Engineer: The target is a zinc finger DksA/TraR C4-type domain-containing protein from Nocardioides: MRVSHQLDQQSPDHSTDHFADLLAEAEQTRRNQLAGLPPDTSLVSAAHRASVTRILNSILAAQARLNAGTYGLCDDCKHEIDNRSLRARPWTTLCDPCIRR

The starting binder is a nanobody: QVQLQESGGGLVQAGGSLRLSCAASGTIFIIDEMGWYRQAPGKEREFVATIYINRNTNYADSVKGRFTISRDNAKNTVYLQMNSLKPEDTAVYYCAVFLDPGAFSISDYYYWGQGTQVTVSS

Backbone model:
């Protein structure tokens, strides 16, 4: 529930802390990926690096939404995204029906 | 193991049209990006167009206004509608996809097709 985000900051709420932890792990994973990619000397390696960077930026944006209390809304249908979908892909801005449409 | 099947290439006169398709199979993960690249003889491979899961698009300047990329997520298929074709569009066109494994870890995120030939005659 979005209304409870304010209360989560004042009392422990496992779900807000859980998504913050998942996003932090995902951020570190992508930063490690970028550090391990070969130098940007070809179109193929440049494209791969750009794609990982874009996902990293999506993770950072999701962290910002979590801090702002706007996390978990589908950009297309404006409904809340299911917690199962958010646990699987914490930076998602689309619910599964809208992805598959 | 992701498999990419490209189709729709061929020979066409300048000013004509072709539609390329690329179907992706063999993955349970969301395909975050789908795109097209091309390589003309004696030249390096170059970017043509990309479409993201949210359907935002990006095009090379040389094809803007003539080519349209689209995707069908139910079929995991990307399309490239190529209109007003020019001889300089002659190339092998490659499909590429970028997987988003979400919270899972995988060894390879980026996959390339084998290519389809497009030949534009004067």
């Amino acid at each position: 529930m979005r209304v409870s985000h304010q209360l989560d900051q004042q009392s422990p709420d496992h779900s807000t802390d859980h998504f913050a932890d998942l996003l932090a792990e995902a951020e570190q994973t992508r930063r490690n990926q970028l550090a391990g990619l070969p130098p940007d000397t070809s179109l193929v390696s440049a494209a791969h690096r750009a794609s990982v960077t874009r996902i990293l930026n999506s993770i950072l944006a999701a962290q910002a939404r979590l801090n702002a209390g706007t996390y978990g809304l589908c950009d297309d249908c404006k409904h809340e995204i299911d917690n199962r979908s958010l646990r699987a892909r914490p930076w998602t801005t689309l619910c599964d029906p809208c992805i598959r449409r | 193991q992701v498999q990419l099947q490209e189709s729709g290439g061929g020979l066409v006169q300048a000013g004509g049209s072709l539609r390329l398709s690329c179907a992706a199979s063999g993955t349970i993960f969301i395909i975050d990006e789908m795109g097209w690249y091309r390589q003309a003889p004696g030249k390096e491979r170059e970017f043509v167009a990309t479409i993201y899961i949210n359907r935002n698009t990006n095009y090379a300047d040389s094809v803007k206004g003539r080519f349209t990329i689209s995707r069908d997520n139910a079929k995991n298929t990307v399309y490239l509608q190529m209109n007003s074709l020019k001889p300089e569009d002659t190339a092998v066109y490659y499909c590429a996809v970028f997987l988003d494994p979400g919270a899972f870890s995988i060894s390879d995120y980026y996959y390339w097709g084998q290519g389809t030939q497009v030949t534009v005659s004067s």

Where do they meet?

Analyst: Mostly on target helices, plus loop residues including Arg89 and Trp91. Numbering runs sequentially along each chain, without an antibody scheme. The binder's CDR1 forms salt bridges with target Arg54 and Arg89, CDR2 reaches Ile99 and Arg101, and CDR3 covers the helix around His48 and the loop around Trp91. Binder framework residues lie against target Leu43 and Val44. All structures and binding effects here are computed, not measured.

Engineer: Would changing binder isoleucine 30 to alanine and aspartate 100 to methionine be expected to raise or lower binding?

Analyst: Raise it, most likely, so both edits carry forward. In CDR3, Asp100 bonds to target Arg89 and Trp91. Met100 gives up the salt bridge but lies against Arg30 and Trp91 and hydrogen-bonds to Arg89 through its backbone. Those broad side chains may suit a flexible, nonpolar partner. Position 30 in CDR1 makes little contact either way, though neither edit is isolated.

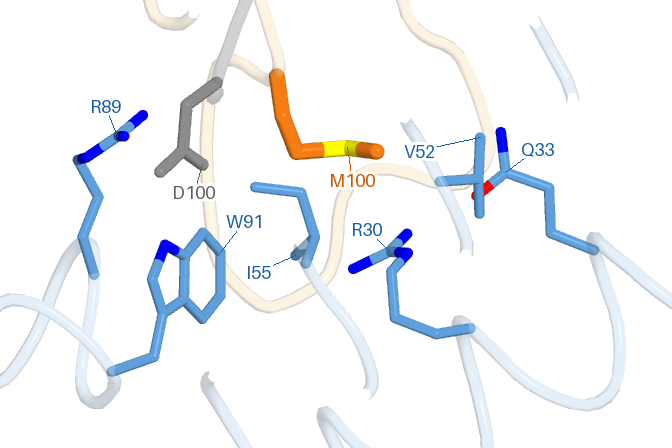
Aspartate 100 to methionine near target Arg30, Arg89 and Trp91, with the old side chain gray, the new orange and the target blue. Each close-up shows one of several predicted models, with close polar atoms joined by dashes; the description keeps to bonds found in a majority of the models.

Engineer: Is the variant with aspartate 108 to serine and tyrosine 110 to arginine worse than the best design so far?

Analyst: No, it is predicted to be equivalent, so neither is kept. In CDR3, Ser108 retains the hydrogen bonds to target Gln33 and His48. Arg110 rests on Ala47 as tyrosine does, adding bonds to its backbone and Ser51 without evident benefit.

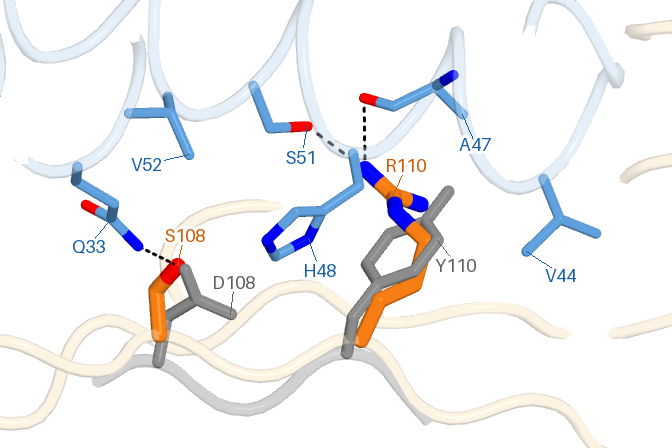
Aspartate 108 to serine and tyrosine 110 to arginine near target Gln33, Ala47 and His48.

Engineer: Is weaker binding expected from isoleucine 53 to tyrosine and arginine 55 to glycine?

Analyst: Yes, much weaker binding is predicted. In CDR2, Tyr53 still meets target Ile99, but glycine loses Arg55's hydrogen bonds to the backbone of Ile99 and Arg101. That plausibly frees an anchor at the target's tail.

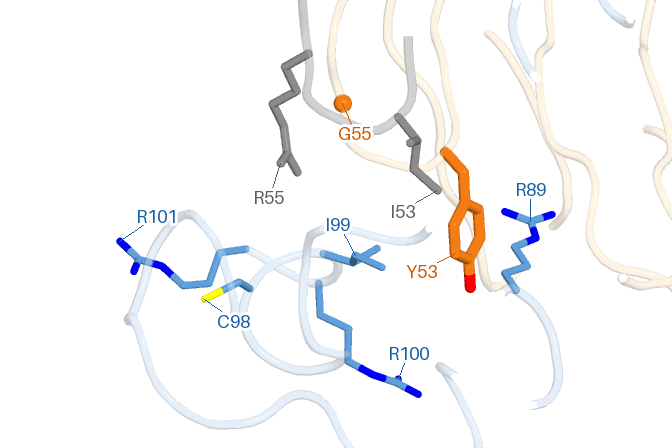
Isoleucine 53 to tyrosine and arginine 55 to glycine near target Ile99 and Arg101.

Engineer: Say what phenylalanine 104 to leucine and tyrosine 110 to aspartate do to the interaction.

Analyst: They loosen it greatly in the prediction. Leu104 keeps CDR3 against target Leu22 and Glu25 and adds Ala26. Asp110 leaves Ala47 to bond with His48, while binder Phe98 loses target Ile55. The smaller side chains may fill the interface less well.

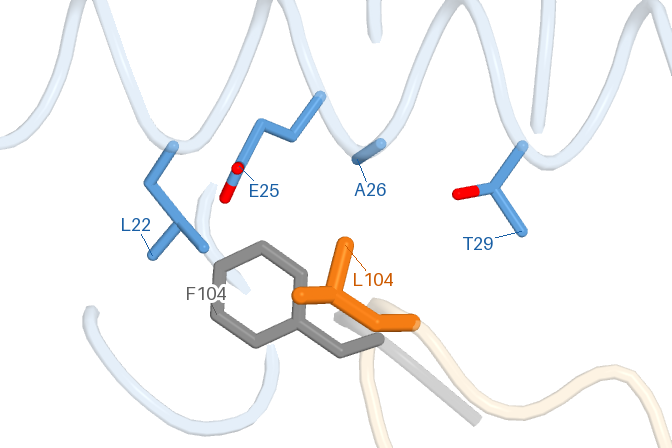
Phenylalanine 104 to leucine near target Leu22, Glu25 and Ala26.

Engineer: Do arginine 55 to threonine and phenylalanine 98 to lysine give better predicted affinity?

Analyst: No, far poorer predicted affinity, with no reliable placement of the binder. Besides losing Arg55, this removes the CDR3 ring lying across target His48, Ser51, Val52 and Ile55. Burying lysine's charge there would probably be costly.

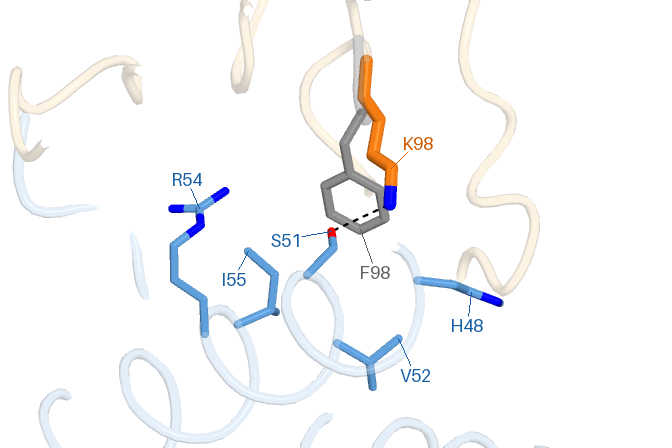
Phenylalanine 98 to lysine near target His48, Ser51, Val52 and Ile55.

Engineer: Are isoleucine 53 to valine and isoleucine 106 to histidine predicted to raise or lower binding?

Analyst: Lower it, most likely. Val53 still contacts target Ile99. In CDR3, Ile106 brushes target Thr29, Arg30 and Gln33, while histidine grazes only Thr29. Such small differences leave the drop largely unexplained.

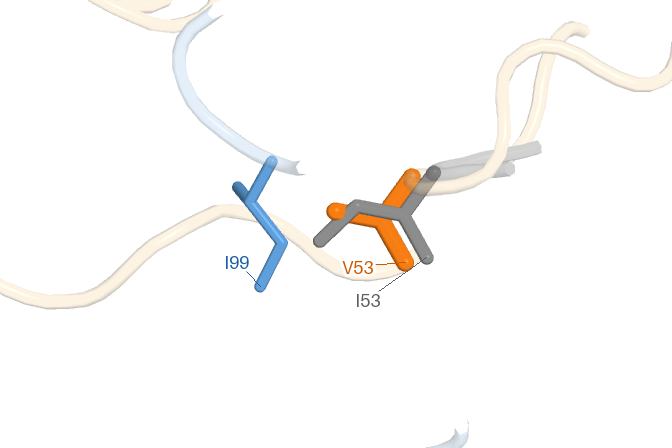
Isoleucine 53 to valine beside target Ile99.

Engineer: Is the variant with alanine 30 to glutamate and aspartate 32 to glutamine worse?

Analyst: Yes, it is predicted to be worse. Neutral Gln32 loses the salt bridge to target Arg89. Glu30 forms one instead, but binder Met100's backbone bond to Arg89 disappears. Where the negative charge sits in CDR1 may matter.

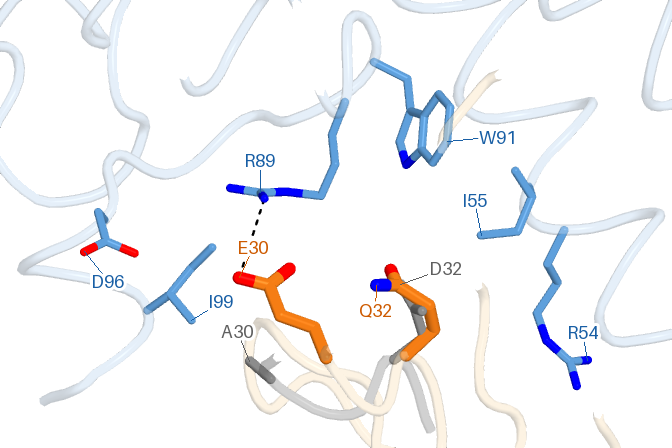
Alanine 30 to glutamate and aspartate 32 to glutamine near target Ile55, Arg89 and Trp91.

Engineer: Is weaker binding predicted for aspartate 32 to glutamine with methionine 100 to glutamine?

Analyst: Yes, weaker binding is expected. Gln32 rests on target Ile55, and Gln100 keeps Trp91 but loses Arg30. Both positions give up their bonds to Arg89, which plausibly weakens the hold on that loop.

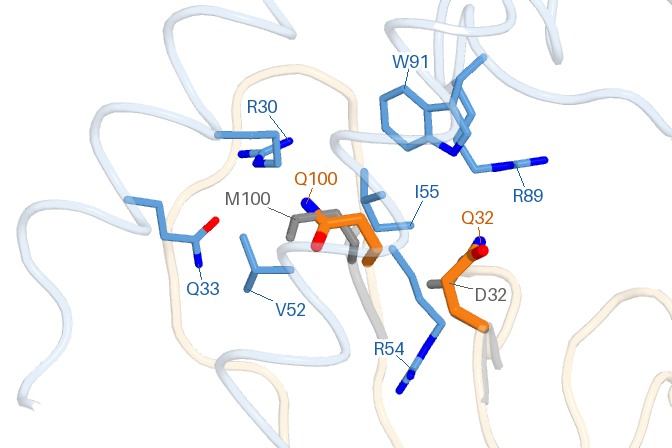
Aspartate 32 and methionine 100 to glutamine near target Arg30, Ile55, Arg89 and Trp91.

Engineer: What do asparagine 54 to glycine and aspartate 108 to glutamate do to the interaction?

Analyst: They are predicted to loosen it. Position 54 in CDR2 only skims target Leu94 either way, and Glu108 keeps aspartate's bonds to Gln33 and His48. The contacts don't explain the decline.

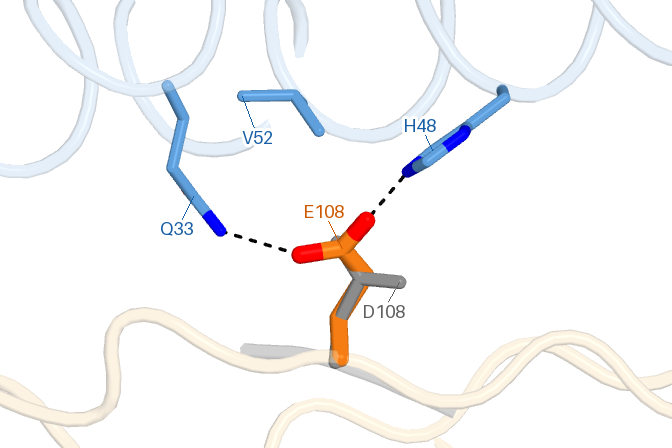
Aspartate 108 to glutamate near target Gln33 and His48.

Engineer: Do isoleucine 53 to glycine and proline 101 to leucine improve the modelled affinity?

Analyst: No, predicted affinity is poorer. Gly53 has no side chain to cover target Ile99, and Leu101 loses proline's faint contact with Arg89. Binder Ala103 also loses its backbone bond to target Ala88, so proline's rigidity may help shape CDR3.

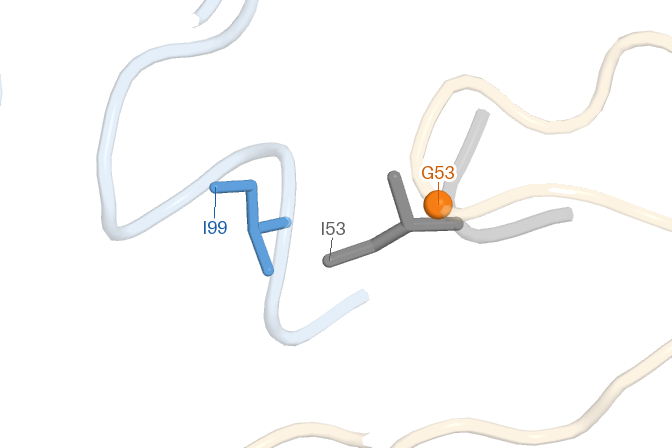
Isoleucine 53 to glycine beside target Ile99.

Engineer: Would isoleucine 53 to alanine and tyrosine 110 to valine be expected to raise or lower binding?

Analyst: Lower it sharply, most likely, and no dependable binding arrangement emerges. The original side chains cover target Ile99 and Ala47, respectively. Shortening both may remove too much support from separate parts of the site.

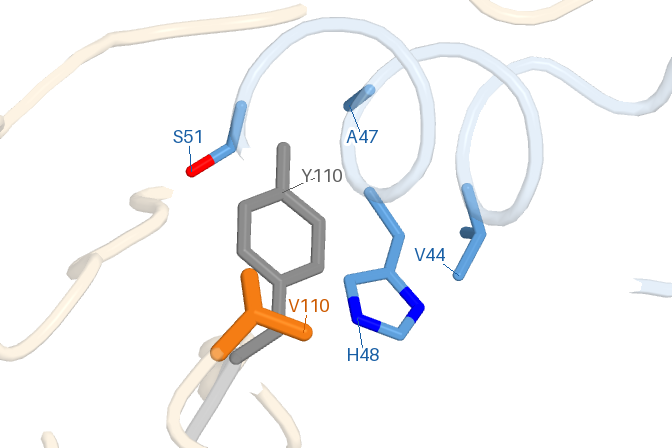
Tyrosine 110 to valine near target Val44, Ala47 and His48.

Engineer: Is the variant with isoleucine 53 to glutamate and phenylalanine 98 to tyrosine worse?

Analyst: No, it is computed to be equivalent, and the best design so far stands. Glu53 still lies against target Ile99, so that contact apparently needn't come from a hydrophobic residue. Tyr98 loses His48 and Val52 but keeps an aromatic ring on Ser51 and Ile55, which may suffice.

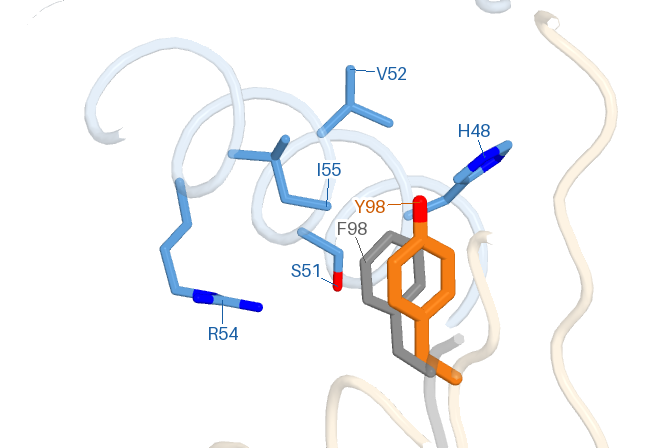
Phenylalanine 98 to tyrosine near target Ser51 and Ile55.

Engineer: Is weaker binding expected from arginine 55 to glycine and phenylalanine 98 to leucine?

Analyst: Yes, far weaker binding is predicted. Gly55 lets go of the target's tail, and Leu98 only grazes Ser51, Arg54 and Ile55, suggesting that hydrophobicity alone cannot replace the ring. Both large declines with Gly55 have a companion edit, so blame remains uncertain.

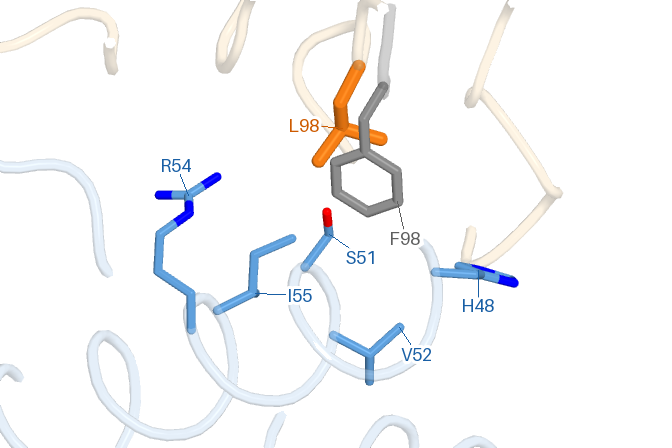
Phenylalanine 98 to leucine near target Ser51, Arg54 and Ile55.

Engineer: Say what phenylalanine 98 to proline and tyrosine 110 to phenylalanine do to the interaction.

Analyst: They loosen it substantially in the prediction, and the binder shifts. Pro98 keeps just a faint contact with target Ser51, Phe110 moves from Ala47 to His48, and binder Met100 loses target Arg30 and its Arg89 bond. Losing the ring at 98 could unseat CDR3, though tyrosine's hydroxyl may also matter.

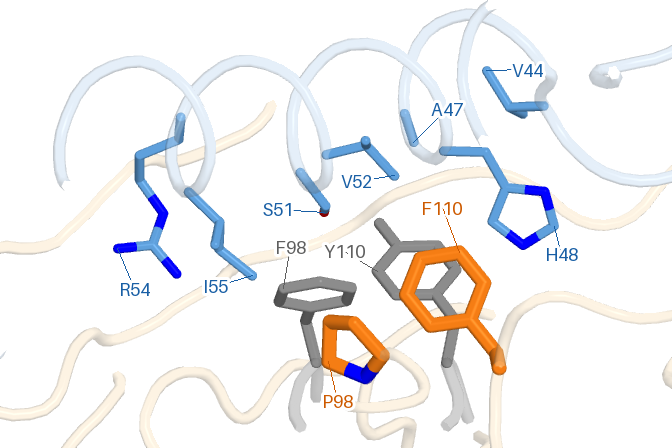
Phenylalanine 98 to proline and tyrosine 110 to phenylalanine near target Ala47, His48 and Ser51.

Engineer: Do serine 105 to histidine and aspartate 108 to serine give better computed affinity?

Analyst: No, about equal predicted affinity, so neither carries forward. Position 105 in CDR3 bonds to target Arg30 through its backbone, which histidine preserves. Ser108 again bonds to Gln33 and His48, suggesting that charge is dispensable there.

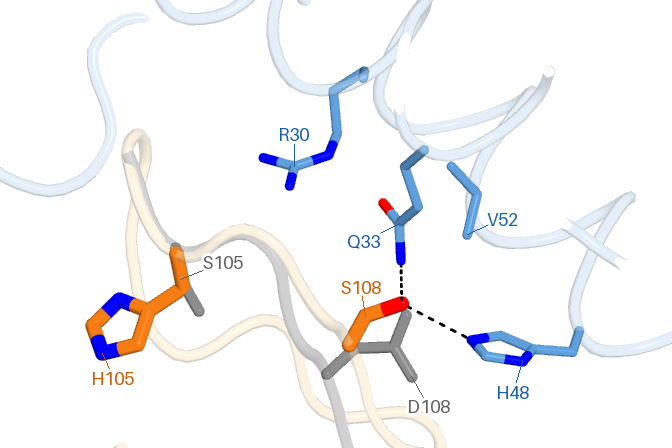
Serine 105 to histidine and aspartate 108 to serine near target Arg30, Gln33 and His48.

Engineer: Are arginine 55 to tyrosine and glycine 102 to valine predicted to raise or lower binding?

Analyst: Lower it greatly, most likely. Tyr55 keeps the bond to target Arg101's backbone but loses Ile99's. Val102 only skims Ala88, and its CDR3 neighbours lose bonds to target Gln33, Ala88 and Arg89. Branched valine may distort the loop, but the edits' effects cannot be separated.

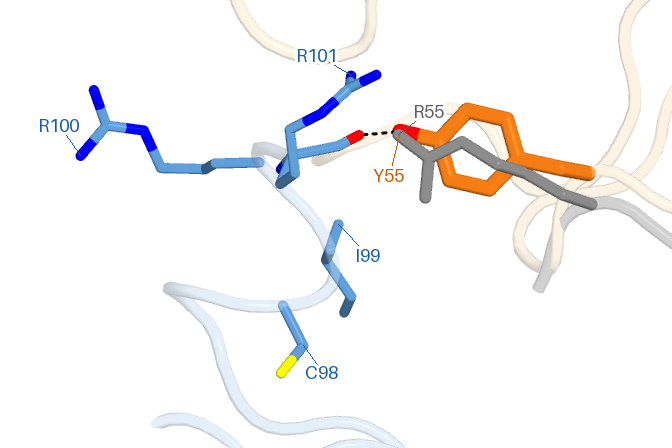
Arginine 55 to tyrosine near target Ile99 and Arg101.

Engineer: Is the variant with methionine 100 to arginine and serine 105 to threonine worse?

Analyst: Yes, it is predicted to be worse. Thr105 preserves the backbone bond to target Arg30. Binder Arg100 loses methionine's contacts with Arg30 and Trp91 and puts positive charge beside target Arg89, making repulsion a plausible cause.

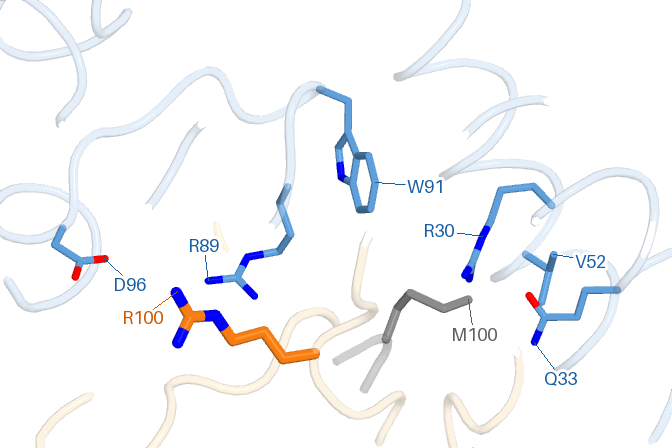
Methionine 100 to arginine near target Arg30, Arg89 and Trp91.

Engineer: Is weaker binding expected from glycine 102 to tyrosine and isoleucine 106 to leucine?

Analyst: No, better binding is predicted, and this becomes the best design so far. Where isoleucine makes glancing contact, Leu106 settles against target Thr29, Asn32 and Gln33, with a backbone bond to Gln33. Tyr102 merely brushes Arg30. Leucine's different branching may fit the helix better, although it isn't tried alone.

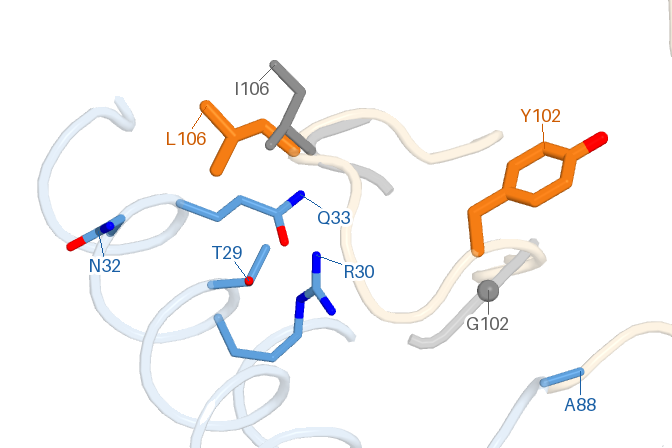
Glycine 102 to tyrosine and isoleucine 106 to leucine near target Thr29, Arg30, Asn32 and Gln33.

Engineer: What do methionine 100 to glutamate and proline 101 to glycine do to the interaction?

Analyst: They are predicted to loosen it greatly. Glu100 contacts target Ile55, Arg89 and Trp91, but forms no salt bridge and loses Arg30 and the backbone bond to Arg89. Binder Asp32 trades target Arg89 for Arg54. Gly101 makes only faint contacts and may leave CDR3 too flexible.

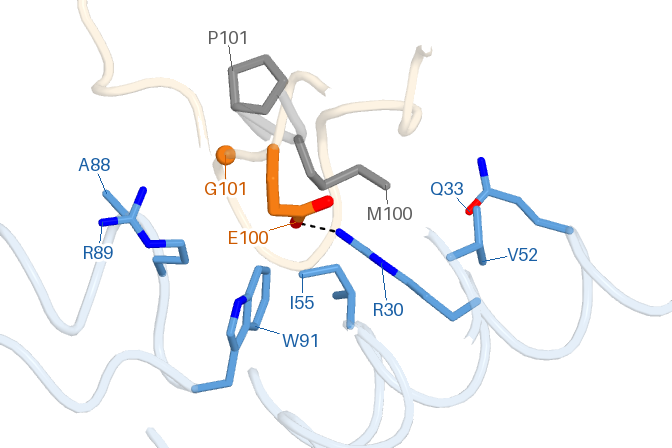
Methionine 100 to glutamate and proline 101 to glycine near target Arg30, Ile55, Arg89 and Trp91.

Engineer: Which design is best overall?

Analyst: The one carrying isoleucine 30 to alanine, aspartate 100 to methionine, glycine 102 to tyrosine and isoleucine 106 to leucine. It is predicted to bind better than the start, with a confidently modelled interface: QVQLQESGGGLVQAGGSLRLSCAASGTIFAIDEMGWYRQAPGKEREFVATIYINRNTNYADSVKGRFTISRDNAKNTVYLQMNSLKPEDTAVYYCAVFLMPYAFSLSDYYYWGQGTQVTVSS

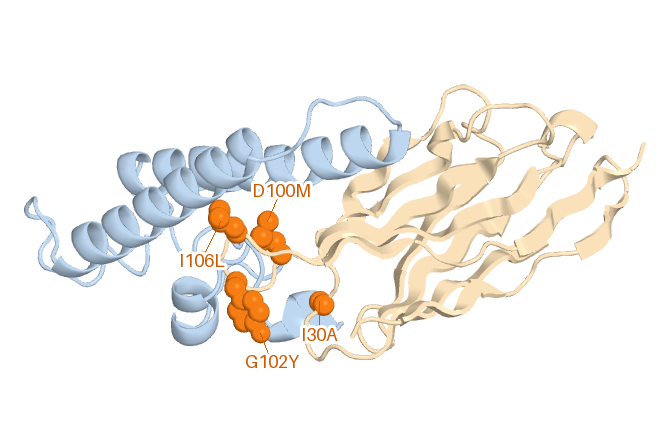
The whole final complex, with the target pale blue, the binder pale orange and side chains differing from the start as orange spheres.

Engineer: What does this target want from a binder?

Analyst: With the caution that edits come in pairs, the predictions favor a close-fitting CDR3: an aromatic ring at 98 against target Ser51 and Ile55, methionine at 100 against Arg30 and Trp91, and leucine at 106 against Thr29, Asn32 and Gln33. Position 110 seems to want a long, polar-tipped side chain over Ala47, either tyrosine or arginine, while 108 accepts a small hydrogen-bonding residue.

Outside CDR3, they favor Asp32 paired with target Arg89, Arg55 bonding to the backbone of the target's tail, and isoleucine or glutamate at 53 covering Ile99. They argue against losing the ring at 98, putting charged or polar residues at 100, shortening 53 or 110, and replacing Arg55 or Pro101.